# Editing a minibinder against archease

The starting design is an 81-residue minibinder that lies along an exposed strand of its target, the protein archease, and reaches across a neighbouring helix. All structures and binding outcomes here are computed predictions, not measurements.

Target sequence: MNDYEIIEHTADIGIRAFGDTQKSLFENAAAGMFSLICDPSLVRDAVAFPVSLEAEDRETLLVEWLNELLFLFEARSIIFGRFEVDRISEVRLTATAYGESLDRERHRLMADIKAVTYHMLRVIRTDGRWEATVIFDV

Starting binder: RVKLSEETMERIKEKLKEYFGTDDVTLDNSRKDNLYVFYEKDGELVQIVSIKLKEKDGKIKIKEANVPADFKEIIEEALKQ

Modelled complex:
């Protein structure tokens, strides 16, 4: 069973993430986004980033989660490869992301993701399984 | 957005240097209502913390943070001064 899959639709790139729980859905969405940026096997767990977020609904919470991580990548050259959600509700999240400072020679960057968008954003639960579609601005 | 004064930022930085036992602490208050803390050990970044701030009654307080209680107390004390 795949934790996520890559979506390419016209000029858009994104992911469709899956999880048996809301926790694993958010973990797998972050893993999917960063897998577009860099092969996760190249990312070490040298830096820990504990996160606490609050949002108005689950879709907004997902976007804020991903954009928080992307901000550190874009603004501070931090690349993440592992994600652990500790607690999550519809509107609140605590988690830890693990990664390291970017090494452009070793990490061999792929996609240039600039932002997480609300385009086609869906977070649904079907037959006890979570699924989310997220489209990125590149 | 909630913006910390330079005096408050310096006070926070000095207390965190004592807490971590190092001079390798930097702060960033430039995004949203957040204070980011970057801690380096032996020239390597090892921890990043984000602290969400709020303003209440003309004073700045912690709204939300995923940090140990003693870390939180240090920040709260620096915000009061």
């Amino acid at each position: 069973m795949n934790d996520y899959e890559i979506i390419e639709h016209t000029a858009d790139i994104g992911i469709r993430a899956f999880g048996d729980t809301q926790k694993s859905l958010f973990e797998n969405a972050a893993a999917g986004m960063f897998s577009l940026i860099c092969d996760p096997s190249l990312v070490r767990d040298a830096v820990a980033f504990p996160v606490s977020l609050e949002a108005e609904d689950r879709e907004t919470l997902l976007v804020e989660w991903l954009n928080e991580l992307l901000f550190l990548f874009e603004a501070r050259s931090i690349i993440f490869g592992r994600f652990e959600v500790d607690r999550i509700s519809e509107v609140r999240l605590t988690a830890t992301a693990y990664g390291e400072s970017l090494d452009r020679e070793r990490h061999r960057l792929m996609a240039d993701i600039k932002a997480v968008t609300y385009h086609m954003l869906r977070v649904i639960r079907t037959d006890g399984r979570w699924e989310a579609t997220v489209i990125f601005d590149v | 957005r909630v913006k910390l004064s330079e005096e408050t930022m310096e006070r926070i930085k000095e207390k965190l240097k004592e807490y971590f036992g190092t001079d390798d602490v930097t702060l960033d208050n430039s995004r949203k209502d957040n204070l980011y803390v970057f801690y380096e050990k032996d020239g390597e970044l090892v921890q990043i913390v984000s602290i969400k701030l709020k303003e209440k009654d003309g004073k700045i307080k912690i709204k939300e943070a995923n940090v140990p209680a003693d870390f939180k107390e240090i920040i709260e004390e620096a915000l009061k001064q």

The binder's third strand pairs with the target through backbone hydrogen bonds from Val46 and Ile48 to target Ala48. Binder Tyr36 and Phe38 rest on the target helix, where binder Asp28, Arg31 and Lys32 form salt bridges. Further along the target strand, binder Glu64 and Asn66 add hydrogen bonds.

Each variant is built from, and compared with, the best design so far, called the template.

## 1. p.Gln47Met + p.Glu64Asp + p.Lys72His

With p.Gln47Met + p.Glu64Asp + p.Lys72His, the binder's hold is predicted to tighten, making this the template. On the binder's fourth strand, the shorter Asp64 keeps the hydrogen bond to target Ser52 and the salt bridge to target Arg92. Binder position 47 still only grazes the target, and 72 has no lasting contact. Binder Lys52 gains a hydrogen bond to the target backbone, but no single edit can be credited.

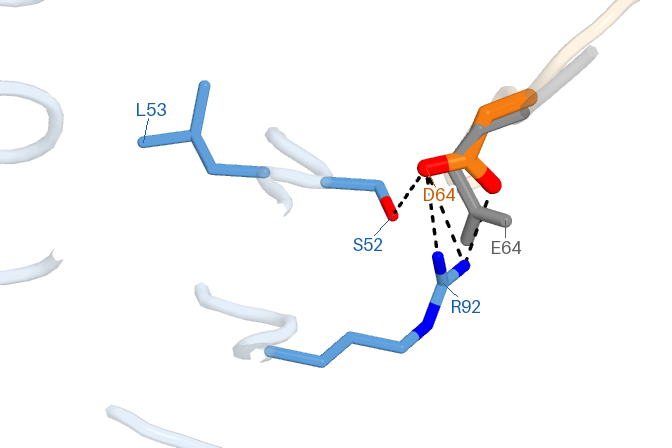
The p.Glu64Asp edit, old side chain in gray and new in orange, with target Ser52, Leu53 and Arg92 in blue. Here and below, any dashes link polar atoms that lie close in one sampled model; only those that persist from model to model count as bonds in the text.

## 2. p.Asn66Leu

The p.Asn66Leu edit lowers predicted affinity. Leucine in this binder loop still touches target Pro50, Val51 and Ser52, but cannot make asparagine's hydrogen bonds to the backbone of target Val51 and Ala95. The strand pairing at target Ala48 also disappears, and either loss may matter in this template.

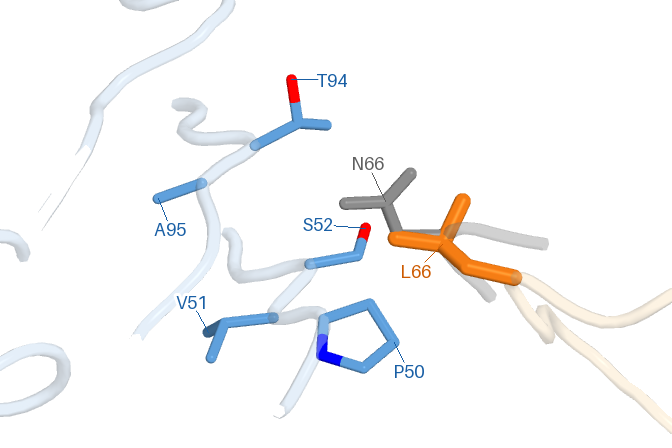
The p.Asn66Leu edit beside target Pro50, Val51, Ser52 and Ala95.

## 3. p.Asp64Thr

For p.Asp64Thr, the computed verdict is a greatly impaired binder, with no reliable placement on the target. Threonine cannot replace aspartate's salt bridge to target Arg92, suggesting that negative charge matters here.

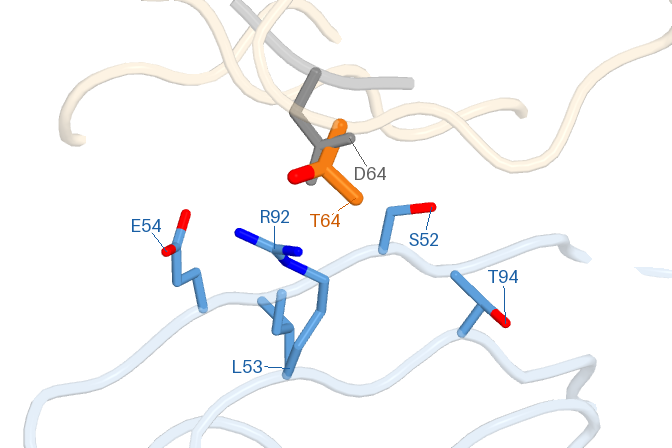
The p.Asp64Thr edit near target Ser52 and Arg92.

## 4. p.Arg31Tyr

With p.Arg31Tyr, predicted binding improves, giving a new template. This binder loop position gives up its salt bridge to target Glu68 but stays against target Phe71, which an aromatic ring may suit better. Meanwhile, binder Lys52 takes over the bridge, and binder Tyr36 gains contact with target Phe49.

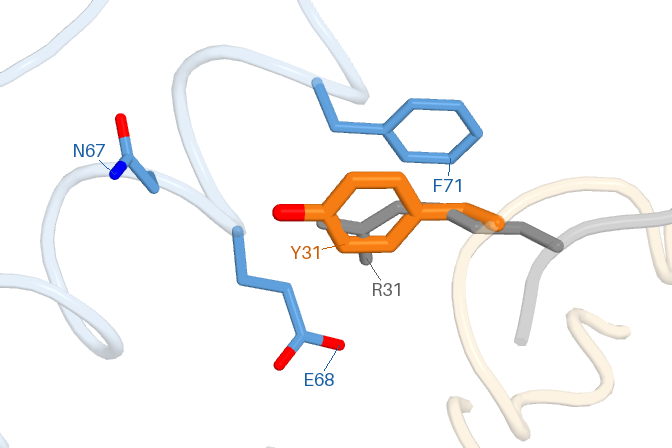
The p.Arg31Tyr edit with target Asn67, Glu68 and Phe71.

## 5. p.Tyr31Phe + p.Ile48Trp + p.Val49Gln

The p.Tyr31Phe + p.Ile48Trp + p.Val49Gln variant is dropped: modelled binding is far worse, and its position is uncertain. In the template, binder Ile48 nestles among target Val47, Phe49 and Ile78. Tryptophan may overfill that space, though the other edits could also contribute.

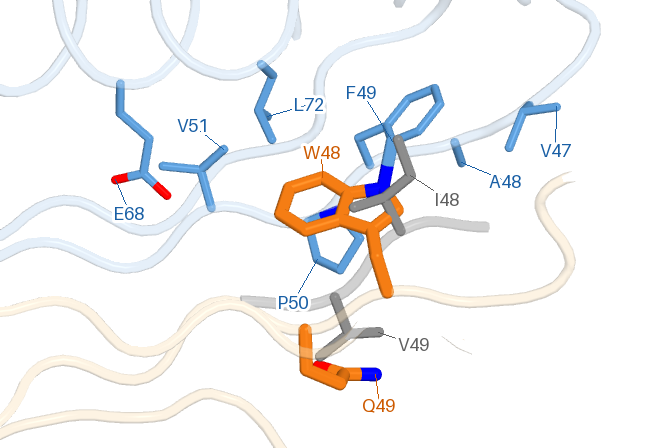
The p.Ile48Trp + p.Val49Gln edits near target Val47, Phe49 and Pro50.

## 6. p.Ile48Tyr + p.Asp64Gln + p.Asn66Leu

Given p.Ile48Tyr + p.Asp64Gln + p.Asn66Leu, the binder's grip is expected to loosen sharply. No convincing complex emerges. The edits add bulk beside target Phe49, remove the charge facing target Arg92 and take away the loop's hydrogen-bonding amide, so blame cannot be apportioned.

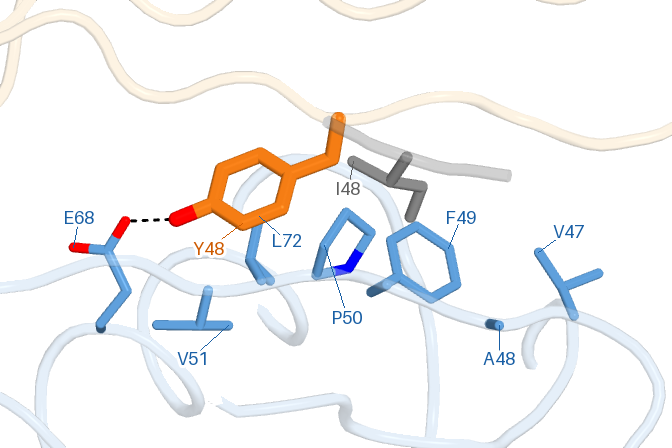
The p.Ile48Tyr edit beside target Val47, Ala48 and Phe49.

## 7. p.Tyr36Glu

The p.Tyr36Glu edit severely compromises predicted affinity and leaves the binding geometry unresolved. From the binder's second strand, tyrosine touches target Phe49, Glu68, Phe71 and Leu72 and hydrogen-bonds to that glutamate. The replacement probably both sacrifices this packing and repels target Glu68.

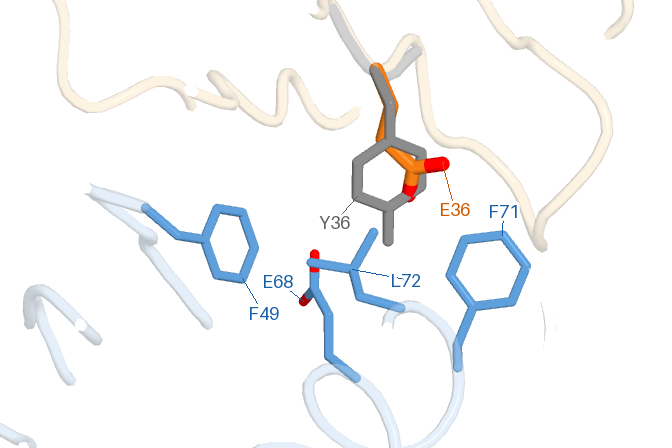
The p.Tyr36Glu edit overlaid on the template's pose, with target Phe49, Glu68, Phe71 and Leu72.

## 8. p.Phe38Trp

For p.Phe38Trp, the prediction is a much poorer binder, without a dependable docked structure. The template's phenylalanine, also on the second strand, lies against target Arg76. Tryptophan is aromatic too, so size or shape is the likely problem.

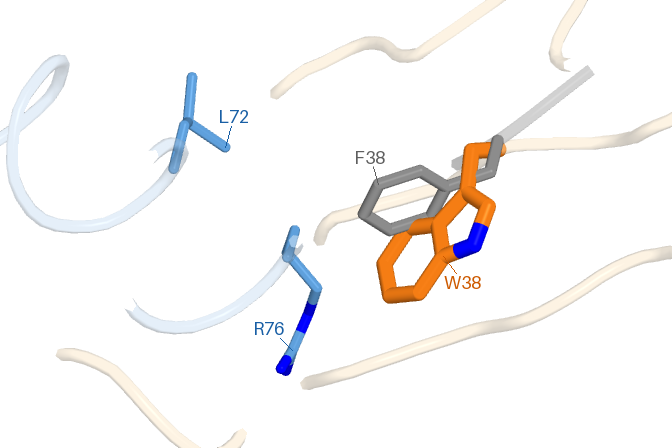
The p.Phe38Trp edit with target Leu72 and Arg76.

## 9. p.Ile48Phe

With p.Ile48Phe, computed binding worsens greatly, and the binder cannot be placed with confidence. This isolates position 48: the patch formed by target Val47, Phe49 and Ile78 seems to fit branched isoleucine better than a ring, consistent with the tryptophan and tyrosine variants.

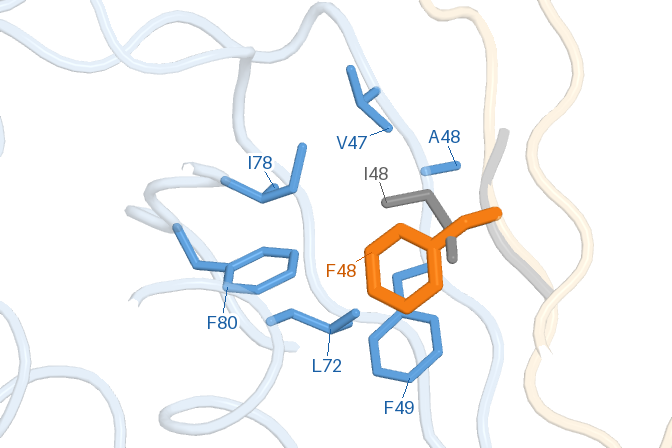
The p.Ile48Phe edit overlaid on the template's pose, with target Val47, Phe49 and Ile78.

## 10. p.Thr26Asp + p.Asn66Leu + p.Ala69Asp + p.Lys80Ala

The p.Thr26Asp + p.Asn66Leu + p.Ala69Asp + p.Lys80Ala variant is a keeper, predicted to bind better, and becomes the template. On the binder's first strand, Asp26 forms a salt bridge to target Arg76, where threonine had no stable contact. Binder Leu66 trades hydrogen bonds for added packing against target Ser52 and Thr94, while binder positions 69 and 80 remain outside the interface.

Leucine alone was unfavorable in variant 2, but here the strand pairing survives. The new bridge may offset a cost, or leucine may fit this background better.

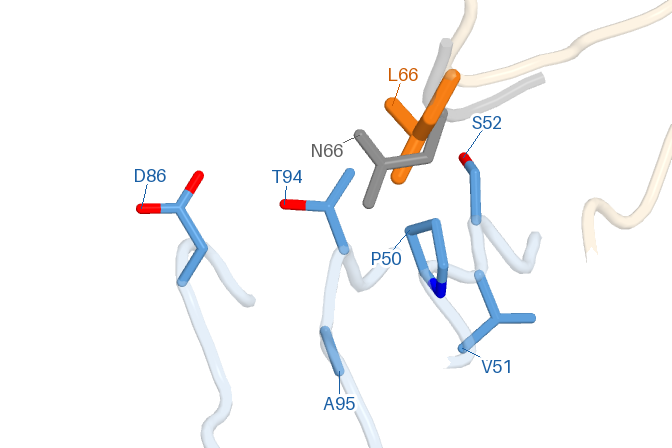
The p.Asn66Leu edit with target Pro50, Val51, Ser52 and Thr94.

## 11. p.Asp28Ile + p.Phe38Trp + p.Leu45Tyr

With p.Asp28Ile + p.Phe38Trp + p.Leu45Tyr, the predicted hold loosens drastically, leaving no trustworthy arrangement. The tryptophan could suffice, given variant 8. The other edits remove an acid paired with target Arg76 and enlarge a side chain touching target Val47.

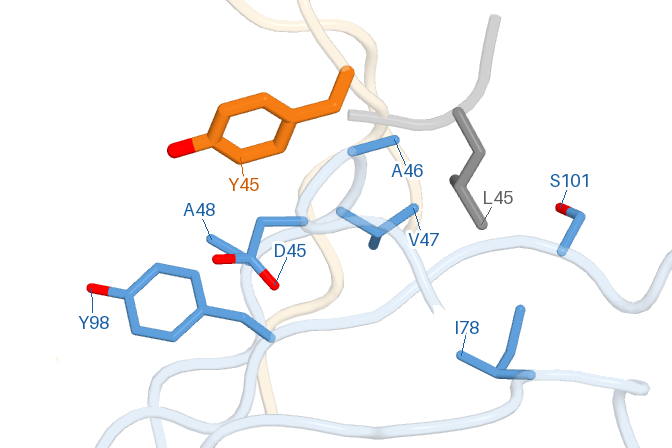
The p.Leu45Tyr edit overlaid on the template's pose, near target Val47 and Ile78.

## 12. p.Lys32Ser + p.Phe38Glu + p.Val46Ala

The p.Lys32Ser + p.Phe38Glu + p.Val46Ala edits cut modelled affinity steeply, and the interface becomes uncertain. They remove the charge paired with target Glu64 and the ring covering target Leu72 and Arg76. Binder Val46 bonds through its backbone, which alanine retains, though alanine may support a strand less well.

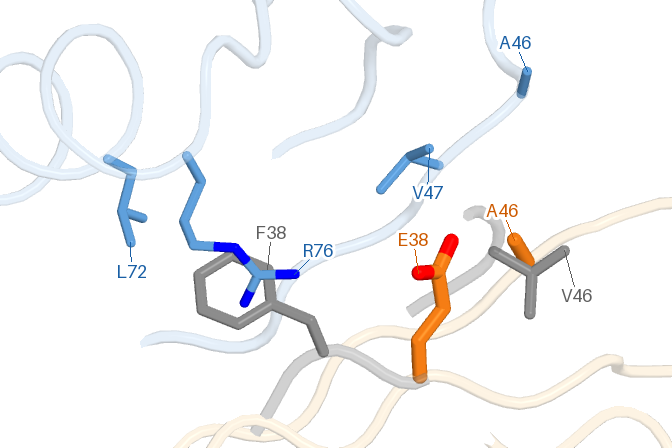
The p.Phe38Glu + p.Val46Ala edits with target Ala46, Val47, Leu72 and Arg76.

## 13. p.Lys15Arg

For p.Lys15Arg, the computed verdict is a roughly equivalent binder, so the template stays. The swap preserves charge in the binder's first helix, and neither residue steadily engages the target.

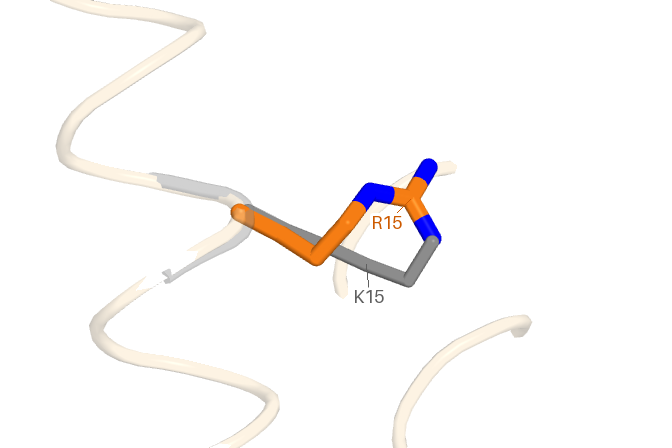
The p.Lys15Arg edit, with no target residue close enough to show.

## 14. p.Tyr31Phe + p.Ser50Thr + p.Lys63Leu

With p.Tyr31Phe + p.Ser50Thr + p.Lys63Leu, predicted binding is much weaker, and no clear docking results. The template's Ser50 touches target Phe49 and hydrogen-bonds to target Glu68, so threonine's extra methyl may crowd it. Losing binder Tyr31's hydroxyl could also matter, while binder Lys63 merely brushes target Glu54.

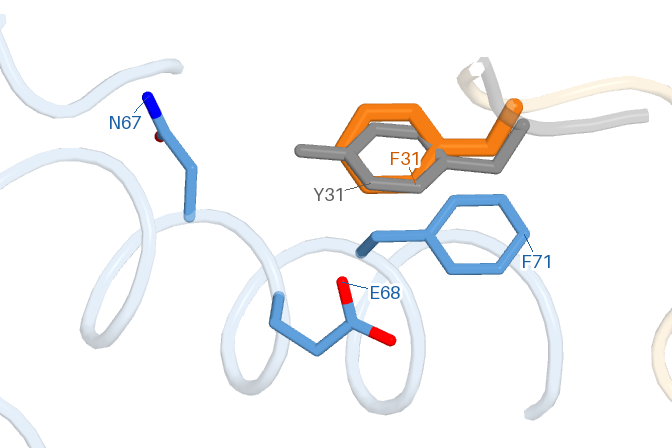
The p.Tyr31Phe edit beside target Asn67, Glu68 and Phe71.

## 15. p.Asp26Tyr + p.Asp28Thr + p.Ile48Trp + p.Lys52Tyr

The p.Asp26Tyr + p.Asp28Thr + p.Ile48Trp + p.Lys52Tyr variant is set aside, with far worse predicted binding and no settled placement. It removes the charged partners of target Arg76 and Glu68 and again puts a ring at binder position 48. Any of these might be responsible.

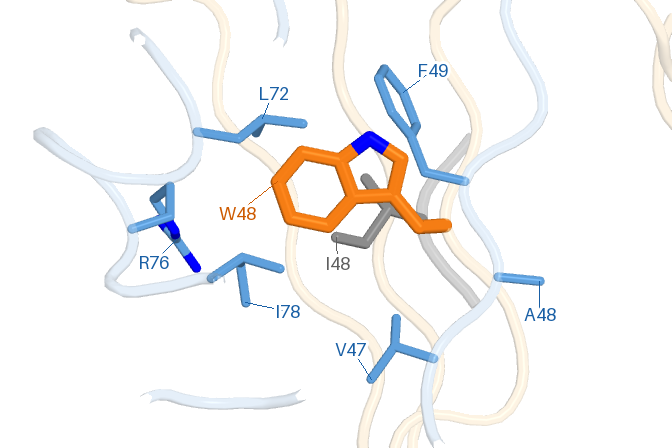
The p.Ile48Trp edit overlaid on the template's pose, with target Val47, Phe49 and Ile78.

## 16. p.Tyr31Leu

Given p.Tyr31Leu, the binder's hold is expected to weaken greatly. Leucine still meets target Phe71 but loses tyrosine's contact with target Glu68. A greasy side chain alone seems insufficient, although this small contact change does not fully explain so large a drop.

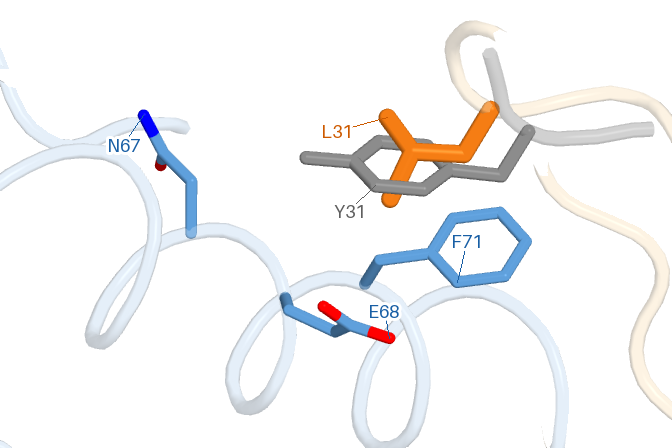
The p.Tyr31Leu edit with target Asn67, Glu68 and Phe71.

## 17. p.Asp28Ser + p.Asn34Asp + p.Tyr36Thr

The p.Asp28Ser + p.Asn34Asp + p.Tyr36Thr edits sharply reduce computed affinity, yielding no credible complex. Threonine probably cannot span the surface that binder Tyr36 covers. The variant also loses an acid facing target Arg76 and adds one near target Glu68, so the causes are entangled.

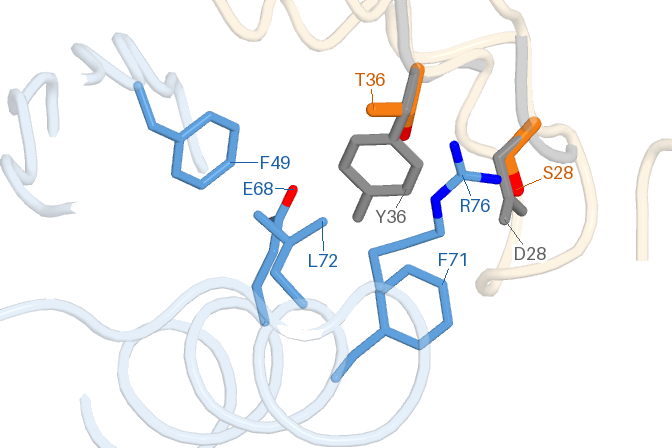
The p.Asp28Ser + p.Tyr36Thr edits overlaid on the template's pose, with target Phe49, Glu68, Phe71 and Arg76.

## 18. p.Val46Glu + p.Met47Leu + p.Leu66Glu

For p.Val46Glu + p.Met47Leu + p.Leu66Glu, the prediction is a badly impaired binder of uncertain orientation. Glutamate may be poorly accommodated where binder Leu66 lies against target Pro50 and Val51, but the two edits in the pairing strand could contribute too.

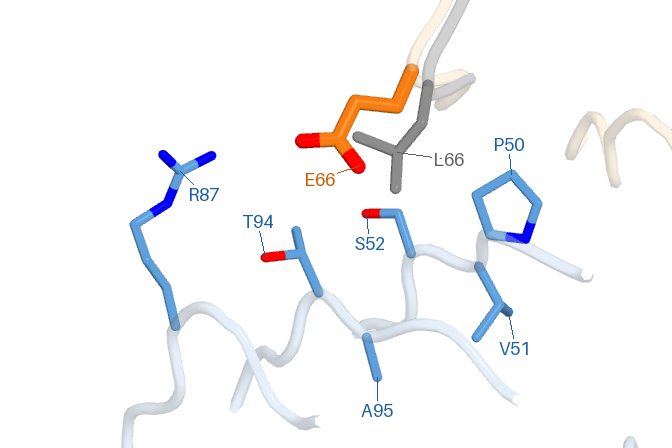
The p.Leu66Glu edit overlaid on the template's pose, with target Pro50, Val51, Ser52 and Thr94.

## 19. p.Phe71Met

With p.Phe71Met, predicted binding holds about level, and the template is unchanged. Neither side chain at this site in the binder's second helix makes lasting contact with the target.

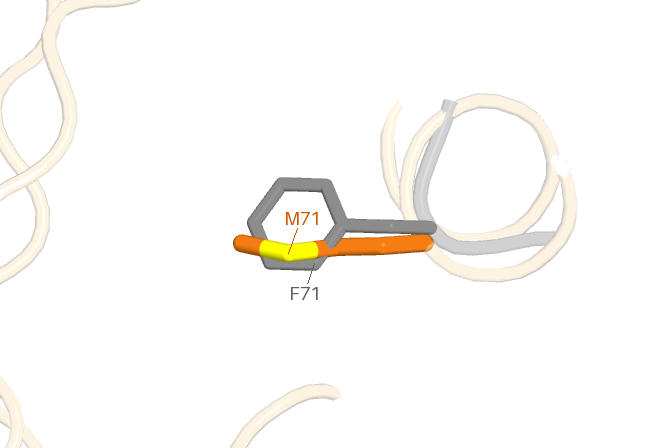
The binder's p.Phe71Met edit, with no target residue near enough to draw.

## What archease wants from a binder

The best design is variant 10, which also carries the edits of variants 1 and 4. It has a confidently modelled interface and is predicted to bind far better than the start.

Final binder: RVKLSEETMERIKEKLKEYFGTDDVDLDNSYKDNLYVFYEKDGELVMIVSIKLKEKDGKIKIKDALVPDDFHEIIEEALAQ

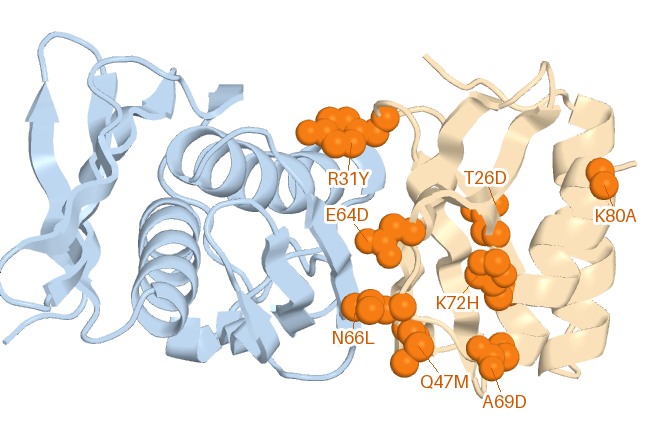
The final complex, with the target pale blue, the binder pale orange and side chains that differ from the start as orange spheres.

The predictions favor a binder strand paired with target Ala48 and flanked by closely fitted side chains. On the binder, that means isoleucine at 48 for the hydrophobic patch, and tyrosine at 31, tyrosine at 36 and phenylalanine at 38 for the target helix. Binder position 66 can take asparagine or leucine, apparently depending on context.

Around this core, they favor complementary charges: an acid at binder 64 for target Arg92, acids at binder 26 and 28 for target Arg76, and lysines at binder 32 and 52 for target Glu64 and Glu68. Of these, only position 64 is tested alone.

The predictions argue against rings at binder 48, tryptophan at 38, glutamate at 36, leucine at 31 and losing the acid at 64. On this surface, matching shape and charge appears to count for more than adding bulk.